Researcher: The target is the aminoacyltransferase FemA from Bacillales, possibly just one domain of it: MLKLAYIDLENLLEKQKEKTVSLYQALKEAEQKLQENPNSKKSKTKHQQVKQQLEKQEKKLAETEQLIETDGTILDLAAALYIYNEHEMYYLSSGSNPKYNAYMGAYRLQWEMIKFAKEHHIDRYNFYGITGDFSDGAEDAGV

The starting minibinder is: QRFFILIEEDEDGNLVLRGYLADSGEPDEDDEEEIPNASRFISFFFAVDKAEKGEVDDEEVLELVKELLSVHVRIV

Modelled complex:
């Protein structure tokens, strides 16, 4: 059973735009509170926090827009090969695109398969990889 | 060595994951060994399970889980 993790960048961009609008409103509110009480350390700190959040969000939005233009709207993040029996799920082989690791494609596949195993009463999940990455089909599991 | 996760459910229906490190084959209960990335991996999915149940109020955790669940999975 081969599974593919992917992301729709148009959907992501829409959510990012919504969050950006929300942060602009939060910044306006923080600016008003700072104007009302210019010497408040609490108001200065909140204003700086919201400003930093907005700057980070705008960078994310720009990166997403650039990826849509260069790579397209649908990104394939990671793929993994699974086999299972009534007792064990085997994570046989995997691959991911390092360019897209920030989207957590491999973690999403693992979550999907942990839920699948739970629903099918498969109580063991066998990883061939060592610690961390799970990005390759490491060792034979004796299948 | 190979890494195994036992997937269990407690009496209340909560997901329980336990990690083992074994040389080969089926894990032995005496072979249980904590791996730093495996502990983060297990803790991450424990947080995802709780977030889906509405049991998390940490905004950073909720945002991270939301980002994860925006990723789709399909069969090829």

How does it sit?

Modeller: Its first strand pairs with the target's Asp123 to Phe127, and its third with the target's Leu2 to Tyr6. Its second and third helices lie against the target helix bearing Tyr107, Trp111 and Ile114. All structures and outcomes here are computed, and none is measured.

Researcher: Does glutamate in place of the binder's Phe45 improve binding?

Modeller: No, predicted binding is far worse. From the second helix, Phe45 rests against the target's Tyr107, Gln110, Trp111 and Ile114. With glutamate, no reliable pose emerges, probably because this largely nonpolar patch cannot accommodate a charge.

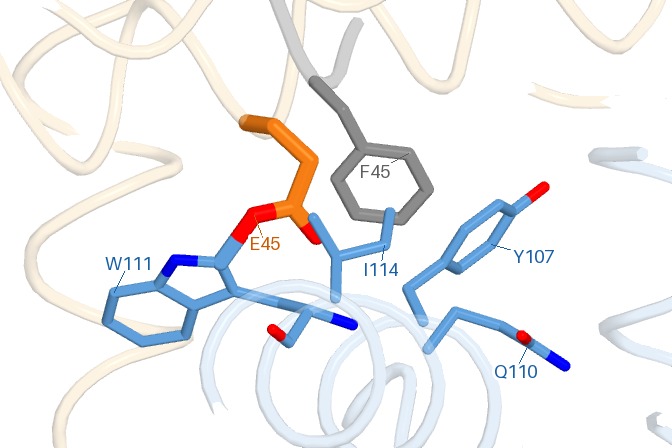
Glutamate in place of Phe45 near the target's Tyr107, Gln110, Trp111 and Ile114, with the old side chain gray, the new orange and target residues blue. In every panel, a dashed line is a polar contact in that particular model; the text goes by what most predictions agree on, which may be fewer bonds.

Researcher: Up, down or flat for phenylalanine in place of Leu68?

Modeller: Up, in the prediction. This third-helix residue keeps leucine's contacts with the target's Met104, Tyr107 and Arg108 and also reaches Trp111. The larger ring seems to fill the space better, although salt bridges elsewhere are lost. This design becomes the parent.

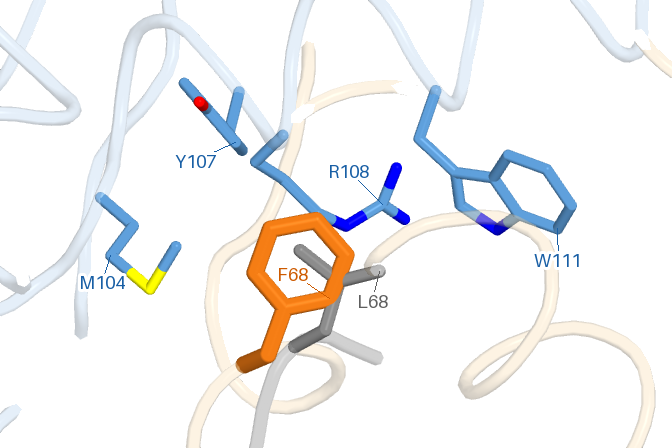
Phenylalanine in place of Leu68, with the target's Met104, Tyr107, Arg108 and Trp111.

Researcher: Is threonine in place of Val76 enhancing, neutral or detrimental?

Modeller: Detrimental to predicted affinity. The binder's last residue keeps its backbone hydrogen bond to the target's Leu2 and still touches Leu4, but no longer nestles against Leu2. A hydroxyl presumably suits those leucines less than a methyl does.

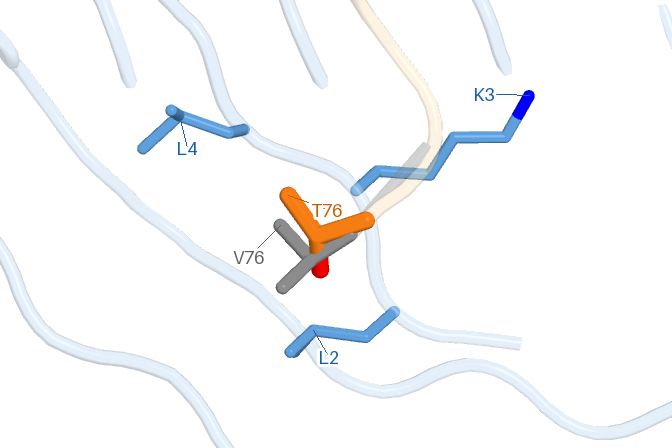
Threonine in place of Val76, with the target's Leu2, Lys3 and Leu4.

Researcher: Assume glutamine in place of Arg2. Is binding predicted to drop?

Modeller: Yes, it is. Arginine, just before the first strand, has no lasting target contact, while glutamine hydrogen-bonds to the target's Asn126. The contacts don't explain the decline, and the parent stays.

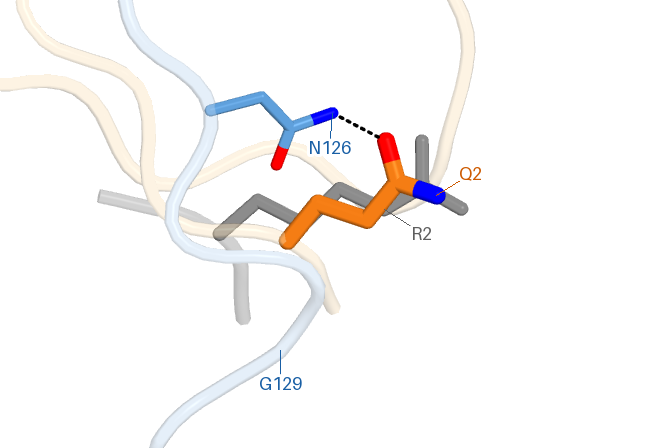
Glutamine in place of Arg2, with the target's Asn126 and Gly129.

Researcher: What would you anticipate from glutamine in place of Arg2 together with phenylalanine in place of Ala38?

Modeller: A predicted improvement. Neither original residue holds a target contact. Now Gln2 meets the target's Tyr128, and Phe38, in the second helix, meets its Phe134, as do the binder's Phe3 and Asn37. Since glutamine alone does worse, the added ring probably drives the gain. Both mutations carry forward into the new parent.

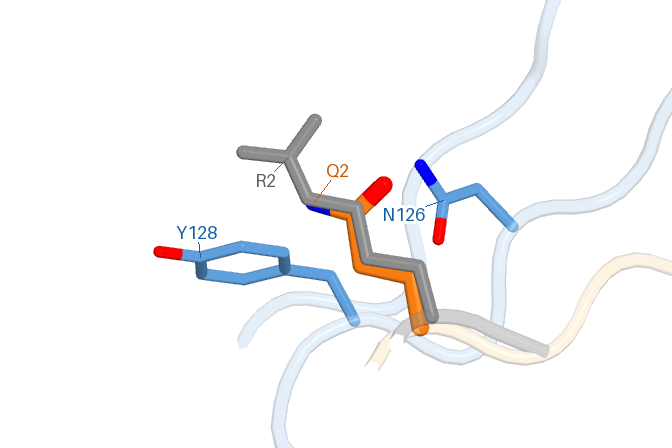
Glutamine in place of Arg2, with the target's Asn126 and Tyr128.

Researcher: Does valine in place of Ile5 strengthen binding?

Modeller: No, predicted binding stays about the same. Either first-strand residue makes a backbone hydrogen bond to the target's Tyr125 and touches Phe127, so the extra carbon appears dispensable. The parent keeps isoleucine.

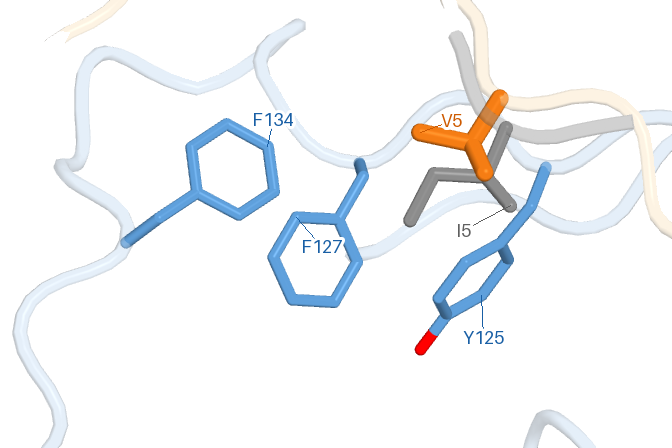
Valine in place of Ile5, with the target's Tyr125, Phe127 and Phe134.

Researcher: Which way does binding go with proline in place of Ile35?

Modeller: Down, as modelled. This loop position still touches the target's Phe134, but the binder's Gln2 loses the target's Tyr128 and its Phe41 loses Ile114. Proline's rigid backbone may shift the surrounding fit.

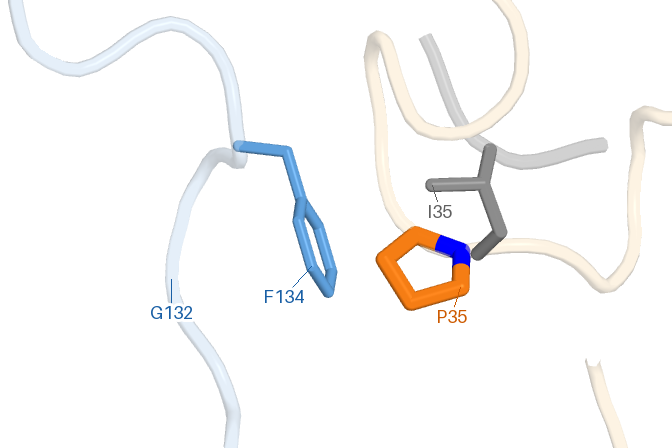
Proline in place of Ile35, with the target's Gly132 and Phe134.

Researcher: How would you classify valine in place of Ile35?

Modeller: As detrimental to predicted binding. The shorter side chain loses its hold on the target's Phe134, and the binder's Phe41 again leaves the target's Ile114. Isoleucine's length and shape seem to suit this loop better than either replacement.

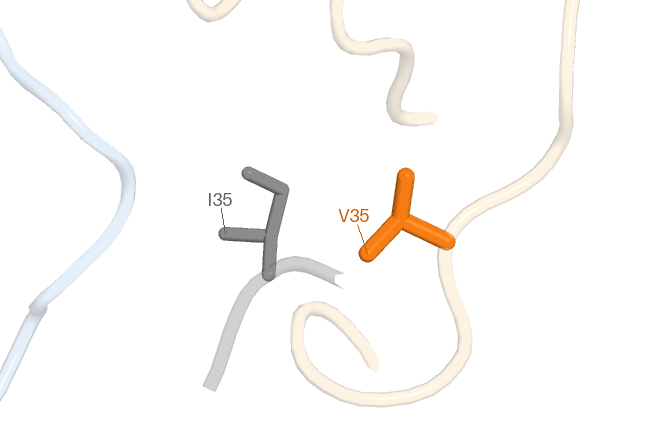
Valine in place of Ile35, with the old binder laid onto the new pose and no target residue near enough to draw.

Researcher: Suppose we have glutamate in place of Arg40. Does predicted binding fall?

Modeller: No, it stays level. Second-helix Arg40 forms a salt bridge with the target's Glu139, whereas glutamate has no stable partner. That bridge apparently contributes little, perhaps because water competes for it. The mutation is not kept.

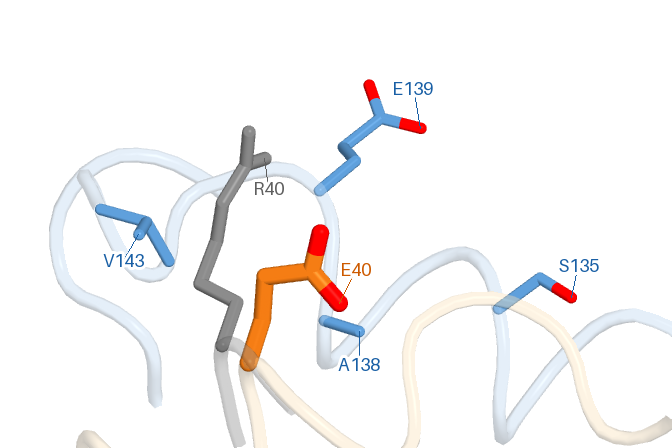
Glutamate in place of Arg40, with the target's Ser135, Ala138, Glu139 and Val143.

Researcher: What do you expect from aspartate in place of Leu64?

Modeller: Essentially no predicted change. This third-helix residue loses contact with the target's Val143, as does the binder's Phe44, suggesting that valine is peripheral. The parent stands.

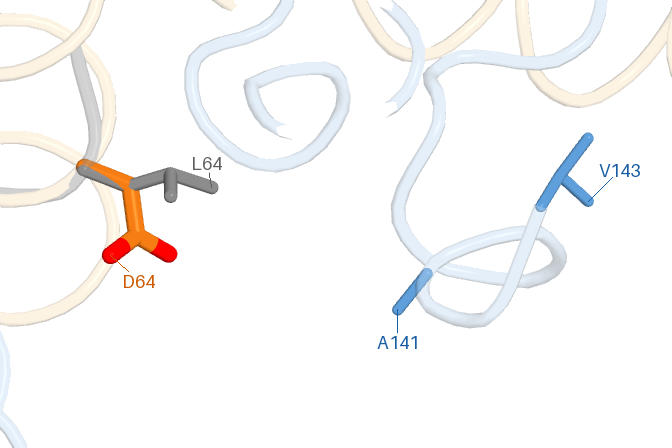
Aspartate in place of Leu64, with the target's Ala141 and Val143.

Researcher: Does leucine in place of Gln2 help?

Modeller: No, computed binding is about the same. Both lie against the target's Tyr128, so that contact seems not to need an amide. Glutamine stays.

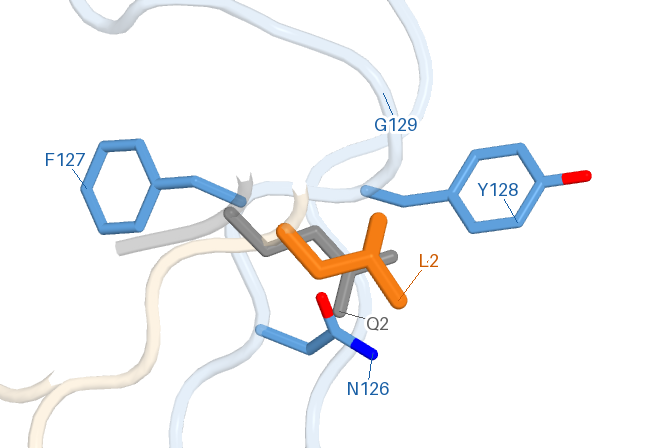
Leucine in place of Gln2, with the target's Asn126, Phe127, Tyr128 and Gly129.

Researcher: Up, down or flat with leucine in place of His72?

Modeller: Sharply down, in the prediction. In the third strand, His72 lies against the target's Tyr6 and hydrogen-bonds to it backbone to backbone. The variant finds no dependable pose. Leucine could make the same backbone bond, so the contacts don't account for so large a loss.

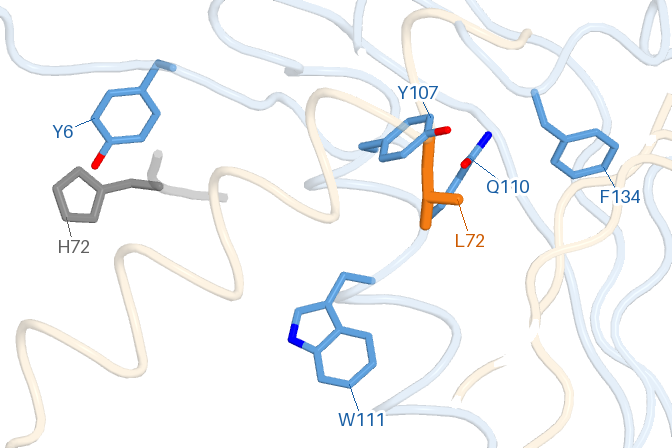
Leucine in place of His72, laid onto the earlier design's pose, with the target's Tyr6, Tyr107, Gln110, Trp111 and Phe134.

Researcher: Is leucine in place of Phe41 enhancing, neutral or detrimental?

Modeller: Neutral, as predicted. From the second helix, Phe41 touches the target's Tyr107, Gln110, Ile114, Phe127 and Phe134. Leucine retains only Tyr107 and Phe134, yet that smaller nonpolar filling seems enough. The parent is unchanged.

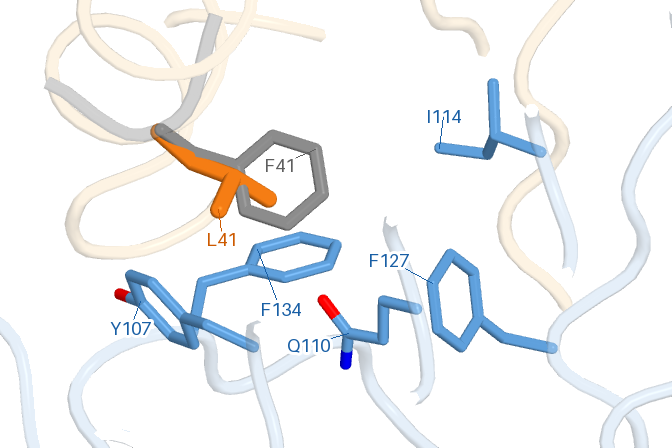
Leucine in place of Phe41, with the target's Tyr107, Gln110, Ile114, Phe127 and Phe134.

Researcher: Assume phenylalanine in place of Leu6 and arginine in place of His72. Is a drop predicted?

Modeller: No, binding is predicted to hold level, and neither is kept. First-strand Phe6 touches the target's Asp123 as leucine does, and Arg72 preserves histidine's contacts with the target's Tyr6. Given the leucine result, position 72 may prefer a polar side chain with a flat group to lay against tyrosine.

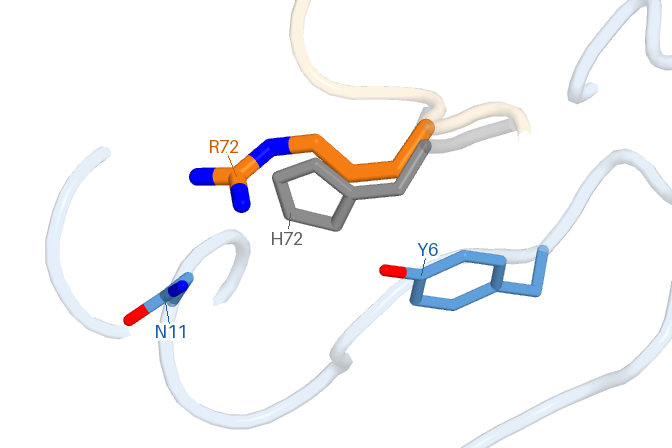
Arginine in place of His72, with the target's Tyr6 and Asn11.

Researcher: What would you anticipate from glycine in place of Phe4 plus leucine in place of Phe45?

Modeller: Essentially no change in predicted binding, so the parent stays. In the first strand, glycine gives up Phe4's packing against the target's Glu88 and Asn126, while the binder's Tyr20 picks up Glu88 and Arg124, possibly compensating. Leu45 keeps only the target's Trp111. The effects can't be separated, but position 45 evidently tolerates leucine far better than glutamate.

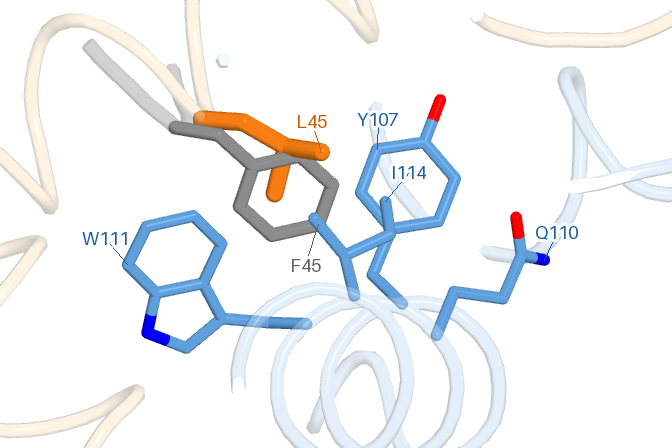
Leucine in place of Phe45, with the target's Tyr107, Gln110, Trp111 and Ile114.

Researcher: Does valine in place of Ile5, with phenylalanine in place of Leu6, improve binding?

Modeller: No, the prediction is about the same, and the parent remains. Val5 keeps the target's Tyr125 and Phe127, and Phe6 keeps its Asp123. Strand pairing depends on backbone atoms, which may explain this tolerance.

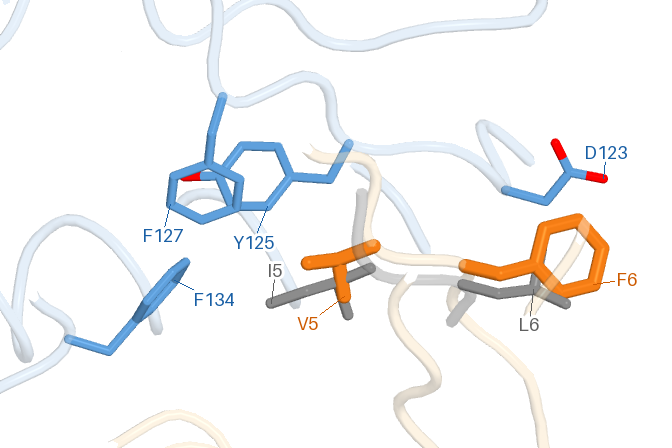
Valine in place of Ile5 and phenylalanine in place of Leu6, with the target's Asp123, Tyr125, Phe127 and Phe134.

Researcher: Which way does glutamine in place of Phe41 move binding?

Modeller: Far down, as computed. Glutamine holds none of the ring's contacts, and the binder's neighbouring Arg40 loses its salt bridge to the target's Glu139. Since leucine is tolerated, the likely problem is a polar amide in a hydrophobic pocket.

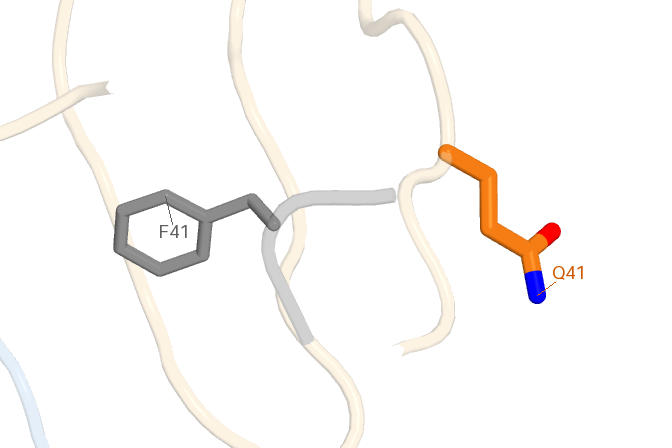
Glutamine in place of Phe41, with the old binder laid onto the new pose and no target residue near enough to draw.

Researcher: How would you classify asparagine in place of Gln2 with tyrosine in place of Phe68?

Modeller: As strongly detrimental to predicted affinity. Asn2 still meets the target's Tyr128. Tyr68 keeps the target's Met104 and Arg108 and hydrogen-bonds to the latter's backbone, but loses Tyr107 and Trp111. Its hydroxyl may pull the ring out of position, though this step doesn't isolate either mutation.

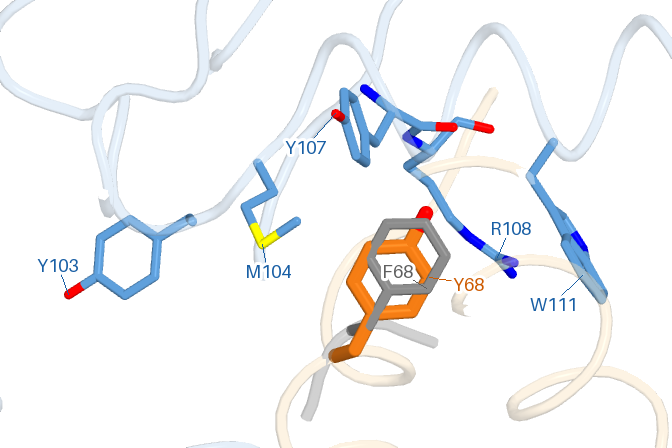
Tyrosine in place of Phe68, with the target's Tyr103, Met104, Tyr107, Arg108 and Trp111.

Researcher: Which design is best overall?

Modeller: The parent carrying Gln2, Phe38 and Phe68, which has a confidently modelled interface and is predicted to bind far better than the start: QQFFILIEEDEDGNLVLRGYLADSGEPDEDDEEEIPNFSRFISFFFAVDKAEKGEVDDEEVLELVKEFLSVHVRIV

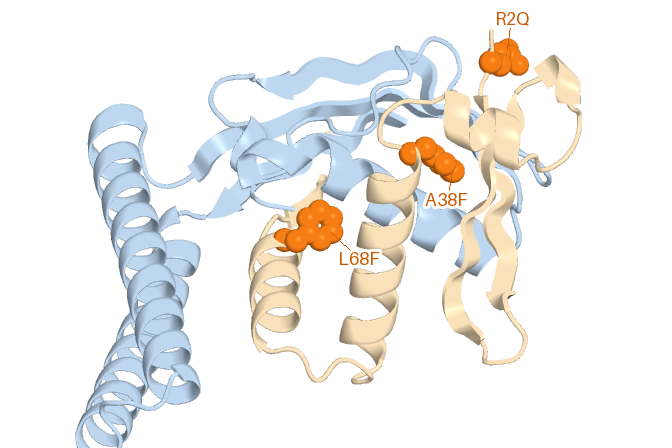
The final complex, with the target pale blue, the binder pale orange and side chains that differ from the start as orange spheres.

Researcher: What does this target want from a binder?

Modeller: The predictions favor strands paired along both target edges, with nonpolar side chains covering the surface between. On the binder, that means phenylalanine at 68, reaching the target's Trp111; phenylalanine at 38 and isoleucine at 35, against its Phe134; and phenylalanine or possibly leucine at 41 and 45. Histidine or possibly arginine suits 72, and valine suits 76. Binder positions 5, 6, 40 and 64 accept the changes tried.

The predictions argue against glutamine at 41, glutamate at 45, leucine at 72, threonine at 76, proline or valine at 35, and perhaps tyrosine at 68. Here, preserving hydrophobic packing appears to matter more than adding a hydrogen bond.